# Reshaping a minibinder against an archaeal Hsp20 protein

The binder covers an extended, acidic stretch near the start of the target chain, together with a neighbouring sheet surface of mixed hydrophobic and polar side chains. The target is an Hsp20/alpha crystallin family protein from a Candidatus Lokiarchaeota archaeon, and the binder is a 94-residue minibinder.

Target sequence: MTEIEPKKSDTDVQEVKEEPITKRIYSPEFTLCVKDDSSGYTGEIYLPGADRDSIRLKLNESYLLVSGETDRVRYMRSFGFDCPIDPETAKATYKEGLLGFTVDFKEPELHTVDVDIE

Starting binder: GVKTTTYKTELRGLELELELKREDDDDFTLYKASVIKVKEEDSDEPIEVYQDLLFYDEYEDEDGETWVHVPIDEIEVENITYDLNSLLALKINR

Here is the predicted structure of the unmutated complex.
Amino acid sequence: MTEIEPKKSDTDVQEVKEEPITKRIYSPEFTLCVKDDSSGYTGEIYLPGADRDSIRLKLNESYLLVSGETDRVRYMRSFGFDCPIDPETAKATYKEGLLGFTVDFKEPELHTVDVDIE
Amino acid sequence: GVKTTTYKTELRGLELELELKREDDDDFTLYKASVIKVKEEDSDEPIEVYQDLLFYDEYEDEDGETWVHVPIDEIEVENITYDLNSLLALKINR
């Protein structure tokens, strides 16, 4: 008796899928300001009721990604920085529904030349 | 340069056409996702919309394929707002 194995579906032509979710997704409110000394950004992200252990804040030179969840909702948001940042300088705290963070700008890579005037 | 990929999917009876713009640099990749067309279930033709979407992150699956998460809360088609409340994953070509 020959067992018939199903052929692998050709799902590599399907470029989009819907992830299963059980909670409503919201984009949290967000403010971003340049620090008073112009050395970087100060940001505030409003995540009311979020479980602290669910909060993820990811940064690279160009992007901020944030997520978190309550029993009923999931927060998800991204943001592209106008000026590149140094992620190693990031610090964040969460208190009473407010995720606050600071981050410094990336040091510029400058090459200075003298221009000959003819 | 900017690489643009188009995706089609169905959510809650709406056929969506999405666009993912991707700009690679030596150090990083920039993404911008948008819904560009919507076909309502009882309509004959899609309607152009221009609604920017936020992406969340890039991830690799077990087969090494790369995907971008794009949450969609609502979409407006003319005077009707549809509550989609969905998380899409858009497969990208490397």

All structures and binding effects described here are computed, and none is measured. Each mutant is compared with the parent, the best design up to that point. Target residues are marked as such, and all others belong to the binder.

## The paired strand and its surroundings

The first mutant combines Phe28→Leu with Leu87→Ile and likely binds more loosely than the parent, according to the prediction. In the parent, loop residue Phe28 rests against target Ser62. Leu87, on strand 9, pairs its backbone with target Glu19 and also contacts target Ile21 and Met76. The mutant cannot be placed reliably, and this comparison alone cannot separate the edits.

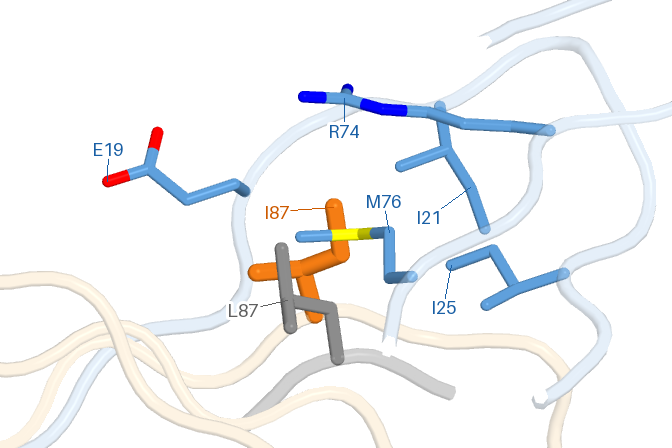
Leu87→Ile near target Glu19, Ile21, Ile25, Arg74 and Met76, with the old side chain gray, the new one orange and target residues blue. Only one of the repeated predictions is pictured each time, with dashes for its possible hydrogen bonds; the text counts only contacts that most of the models share.

With Trp67→Asp and Lys91→Asn, the binder is predicted to bind far less tightly. Trp67, on strand 6, lies against target Glu15 and Lys17, while Lys91, on strand 9, pairs its backbone with target Glu15. No dependable complex emerges. Losing a broad ring and shifting the charge toward negative may both be costly beside an acidic segment.

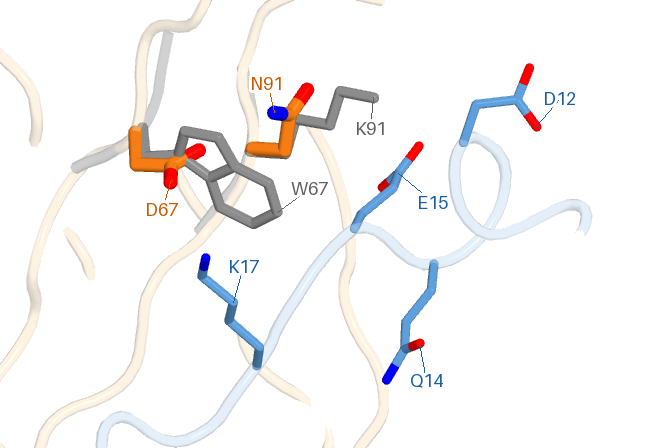
Trp67→Asp and Lys91→Asn laid onto the parent's pose, near target Asp12, Gln14, Glu15 and Lys17.

Leu87→Ile alone makes a worse binder in the prediction, again with an uncertain placement. This edit is therefore enough to do harm without any change at Phe28. Isoleucine is as hydrophobic as leucine but branches closer to the backbone, so the spot beside target Ile21 and Met76 probably selects for shape.

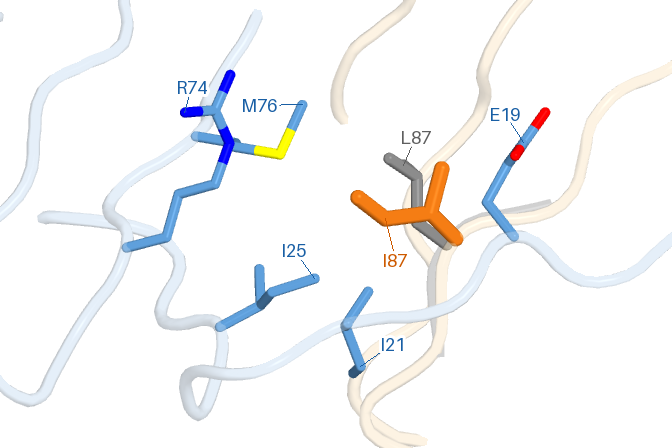
Leu87→Ile beside target Glu19, Ile21, Ile25, Arg74 and Met76.

According to the structural model, His69→Lys leaves binding essentially unaffected. His69, on strand 6, hydrogen-bonds to target Glu19, whereas the lysine finds no lasting partner. Meanwhile Pro71 gains contact with target Ile25. A positive charge near a glutamate does not guarantee a salt bridge.

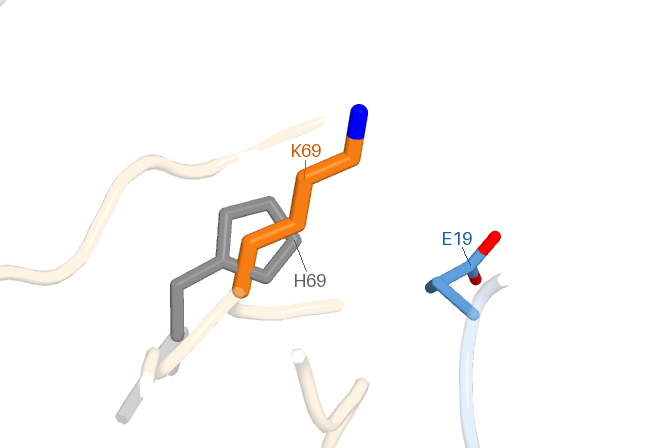
His69→Lys near target Glu19.

Together, Trp67→Asn and Leu88→Asp push predicted binding sharply downward. The ring against target Glu15 and Lys17 is removed, and so is the strand 9 leucine touching target Val16 and Glu18. The model finds no convincing arrangement. Aspartate plausibly suits neither a valine nor a glutamate neighbour, although the loss of Trp67 could also account for the drop.

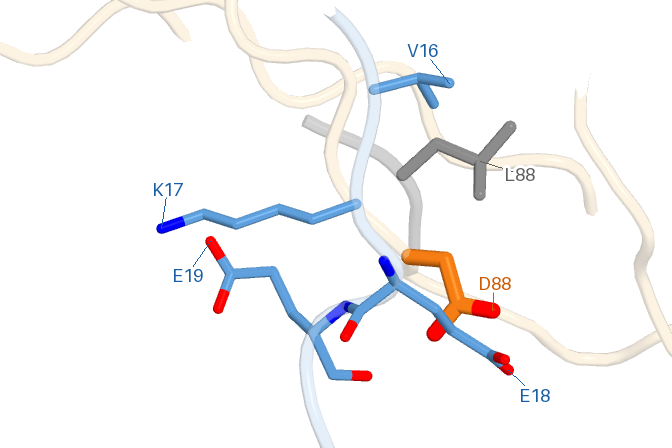
Leu88→Asp laid onto the parent's pose, near target Val16, Lys17, Glu18 and Glu19.

## The loops and the rim

Computed affinity after Arg12→Lys and Ser86→Leu stands level with that of the parent. Loop residue 12 loses its salt bridge to target Glu18. On strand 9, Leu86 still touches that glutamate but cannot make the serine's hydrogen bond. These polar contacts seem to add little, perhaps because water competes for them.

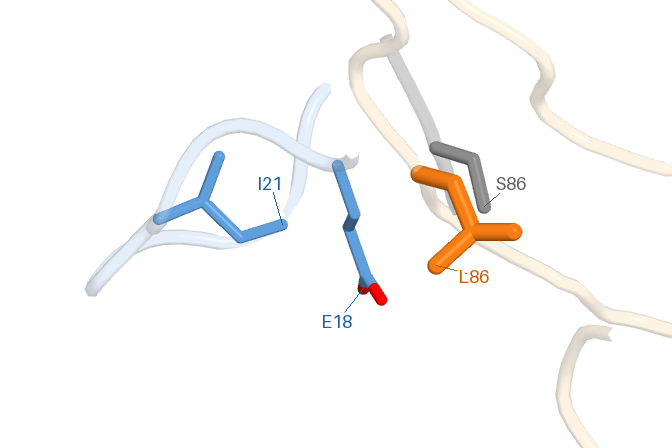
Ser86→Leu beside target Glu18 and Ile21.

The mutant carrying Thr5→Lys and Leu54→Ser is predicted to be on par with the parent. Lys5, on strand 1, makes a salt bridge to target Glu15 where threonine had no regular partner. Loop residue 54 gives up target Arg77 and only grazes target Ser78, while Trp67 gains contact with target Val16. The changes may cancel, or each may be minor.

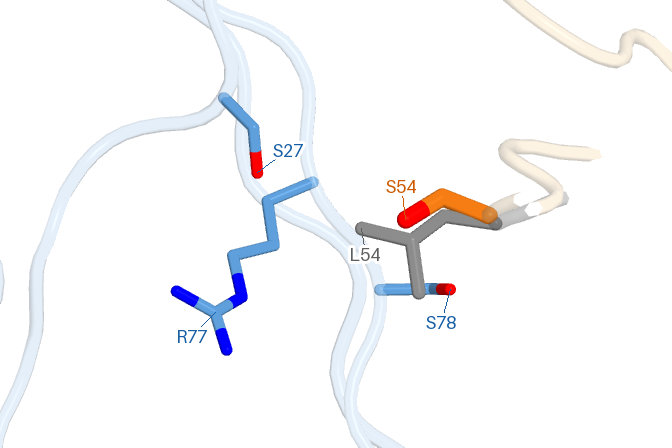
Leu54→Ser near target Ser27, Arg77 and Ser78.

The Leu54→Ala mutant is expected to bind about as tightly as the parent. Like serine, alanine leaves target Arg77 and merely brushes target Ser78. With no second edit to compensate, this suggests that the leucine's contact is dispensable.

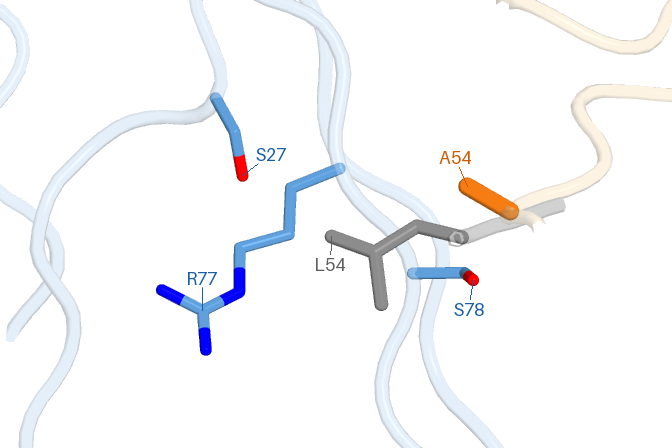
Leu54→Ala near target Ser27, Arg77 and Ser78.

Asp83→Thr with Lys91→Tyr gives a worse predicted binder. Threonine cannot keep the salt bridge from Asp83, on strand 8, to target Arg24, and tyrosine removes a positive charge beside target Glu15. Either loss could matter, but the modelled complex is too uncertain to show the new contacts.

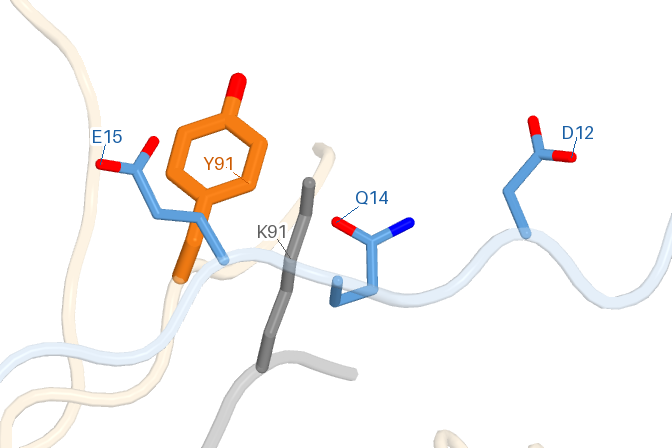
Lys91→Tyr near target Asp12, Gln14 and Glu15.

In the model, Phe28→Asn has no appreciable effect on binding. The ring's contact with target Ser62 disappears, and asparagine forms nothing persistent in its place. A large hydrophobic group apparently earns little at this polar edge.

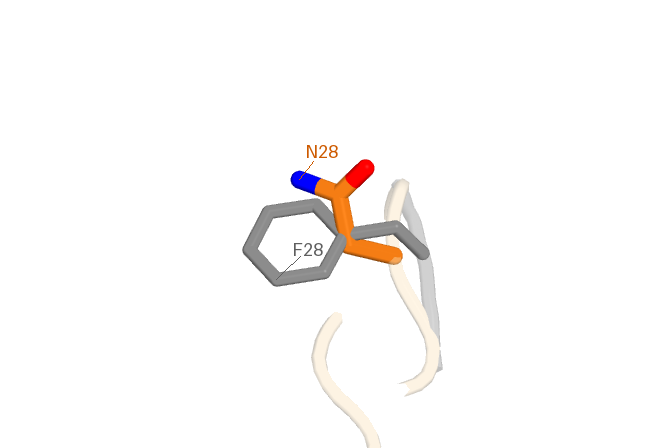
Phe28→Asn with the old binder laid onto the new pose, and no target residue close enough to draw.

Ser86→Ala moves predicted binding neither up nor down. Alanine stays against target Glu18 without the hydrogen bond. Since leucine is also tolerated here, neither the hydroxyl nor a particular size appears necessary.

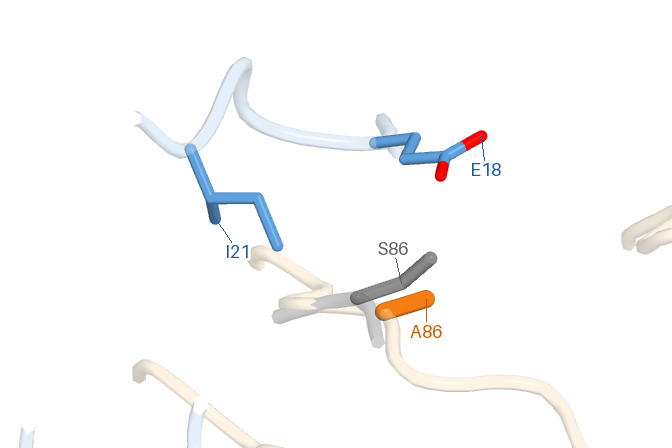
Ser86→Ala beside target Glu18 and Ile21.

After Glu74→Asp and Asp83→Ser, computed affinity falls below that of the parent. Residue 74, on strand 7, has no stable target partner in either form. Ser83 makes only glancing contact with target Arg24, and Asp73 loses its own salt bridge to that arginine. New contacts from Phe28 to target Asn60 and from Leu54 to target Ser78 do not make up the difference. Both mutants lacking Asp83 fare worse, which points to its charge, though neither isolates the edit.

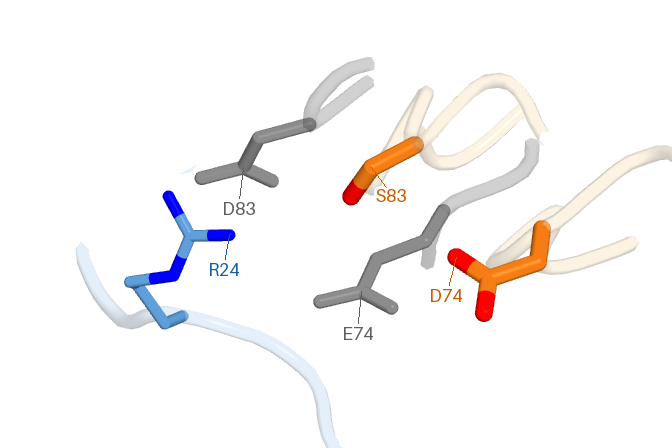
Asp83→Ser and Glu74→Asp, with target Arg24.

Asn85→Val likely loosens binding, by the model's estimate. This loop asparagine lies against target Arg24 and hydrogen-bonds to the backbone of target Ile25. Valine has no side-chain group able to make that bond, which may explain why the mutant has no well-defined position on the target.

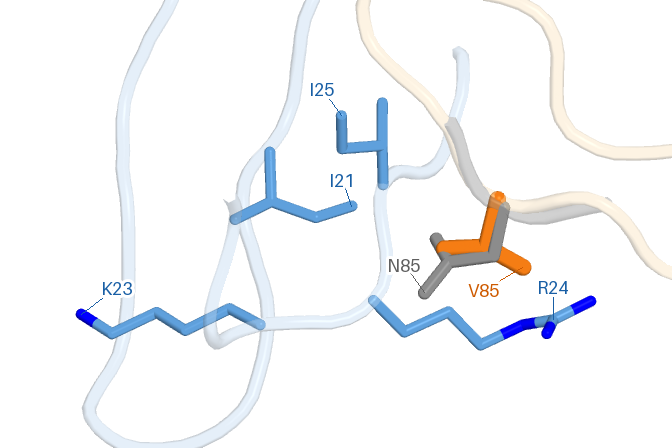
Asn85→Val laid onto the parent's pose, near target Ile21, Lys23, Arg24 and Ile25.

## Around binder strands 5 and 6

With Leu54→Pro and Pro71→Leu, the binder is predicted to bind more tightly, and this mutant becomes the parent. Residue 54 moves its contact from target Arg77 to target Ser27, and residue 71, on strand 6, from target Met76 to target Ile25. Proline may stiffen the loop in a way that serine and alanine cannot. Leucine offers a hydrophobic partner for the isoleucine and generally suits a strand better than proline. The credit belongs to the pair.

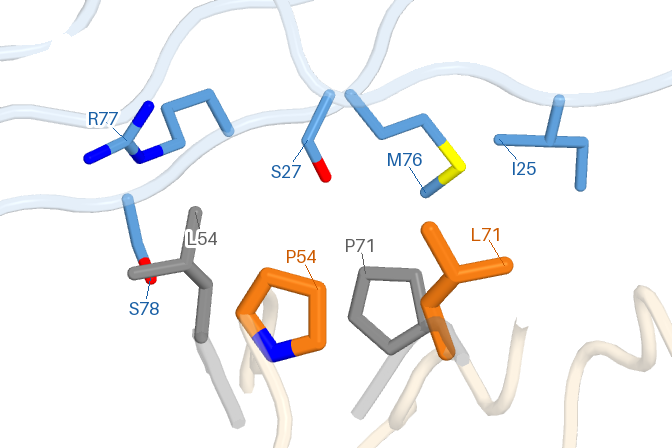
Leu54→Pro and Pro71→Leu among target Ile25, Ser27, Met76, Arg77 and Ser78.

Tyr56→Val yields a better binder in the prediction and is carried forward. In the parent, this strand 5 tyrosine lies against target Tyr63 and Ser78. Valine instead makes a backbone hydrogen bond to target Ser78, so the smaller, strand-favoring residue may let the main chains settle together. Ser86 loses its hydrogen bond to target Glu18, a bond that already looked expendable.

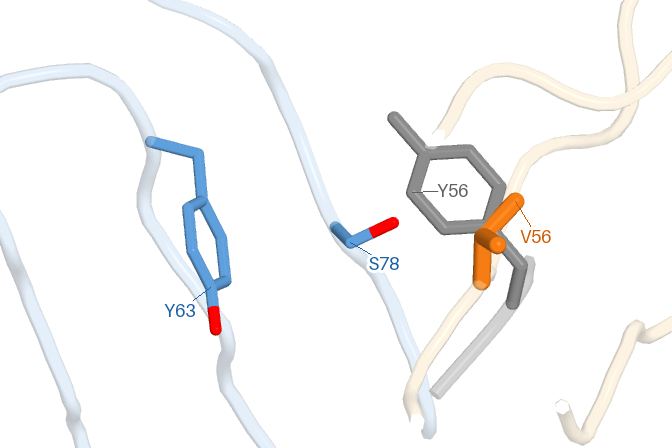
Tyr56→Val beside target Tyr63 and Ser78.

According to the model, Asp57→Glu with His69→Arg increases binding, and both edits are kept. Residue 57, on strand 5, touches target Leu65 before and after. Arg69 stays against target Glu19 and turns the histidine's hydrogen bond into a salt bridge. Leu87 gains contact with target Ile21 and Ile25, losing its packing with target Glu19 but keeping the backbone pairing. Arginine's long reach and broad charged tip may achieve what lysine did not, but Glu57 could contribute too.

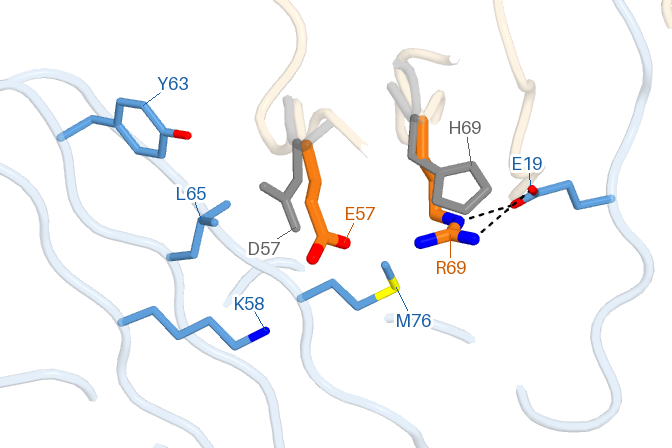
His69→Arg and Asp57→Glu, with target Glu19, Lys58, Tyr63, Leu65 and Met76.

## The edge near target Ser62

Thr29→Tyr leaves predicted binding where it is, and the parent stays. Thr29, on strand 3, began with a backbone hydrogen bond to target Tyr63 but by now has no consistent contact. Tyrosine only skims target Asn60 and Ser62, probably burying too little surface to matter.

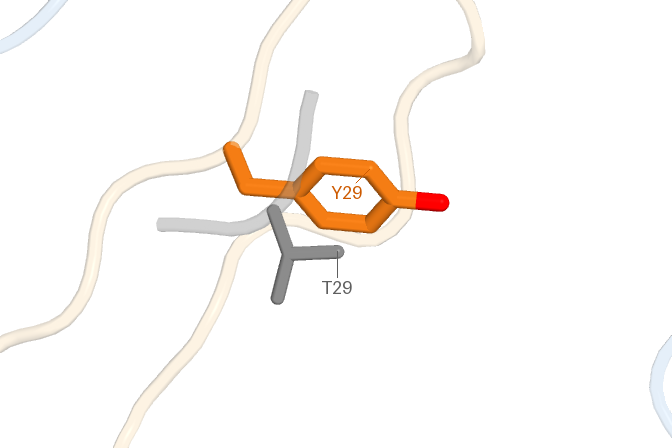
Thr29→Tyr, with no target residue close enough to draw.

Expected affinity after Phe28→Met and Arg69→Lys stands below that of the parent. Residue 28 trades target Glu61 for target Asn60 while still touching target Ser62. Lys69 keeps the salt bridge to target Glu19 but loses the arginine's close packing against it. Given the earlier tolerance at position 28, the loss of arginine is the likelier cause, though the edits are not separated.

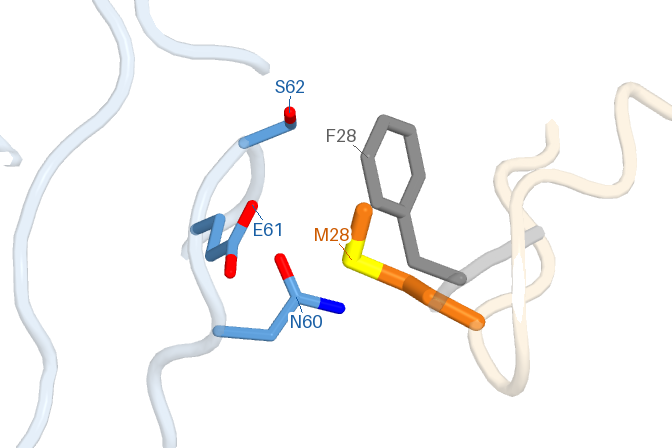
Phe28→Met near target Asn60, Glu61 and Ser62.

## The interface as a whole

The best design carries Leu54→Pro, Tyr56→Val, Asp57→Glu, His69→Arg and Pro71→Leu. It is predicted to bind far better than the starting binder, and its interface is modelled with confidence.

Final binder: GVKTTTYKTELRGLELELELKREDDDDFTLYKASVIKVKEEDSDEPIEVYQDLPFVEEYEDEDGETWVRVLIDEIEVENITYDLNSLLALKINR

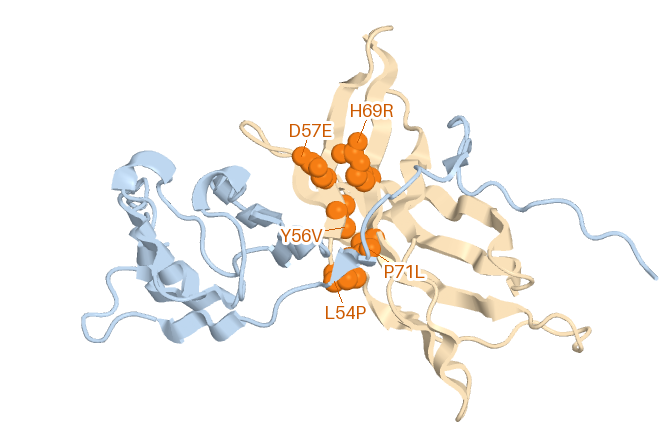
The final complex, with the target pale blue, the binder pale orange and the side chains that differ from the start as orange spheres.

The predictions favor a binder that pairs the backbones of Leu87, Ala89 and Lys91 with target Glu19, Lys17 and Glu15. Position 87 wants leucine against target Ile21, Ile25 and Met76, and position 85 wants a hydrogen-bonding side chain such as asparagine. On evidence from paired edits, it is also best to keep aromatic Trp67, hydrophobic Leu88, positive Lys91, and acidic Asp83 alongside Asp73 at target Arg24.

The predicted gains come from proline at 54 together with leucine at 71, compact valine at 56, and arginine at 69 together with glutamate at 57. Positions 12, 28, 29 and 86 appear more forgiving. The changes to avoid are isoleucine at 87, valine at 85, loss of the acid at 83, and small polar or acidic replacements for the side chains covering target Glu15 to Glu18 from positions 67, 88 and 91.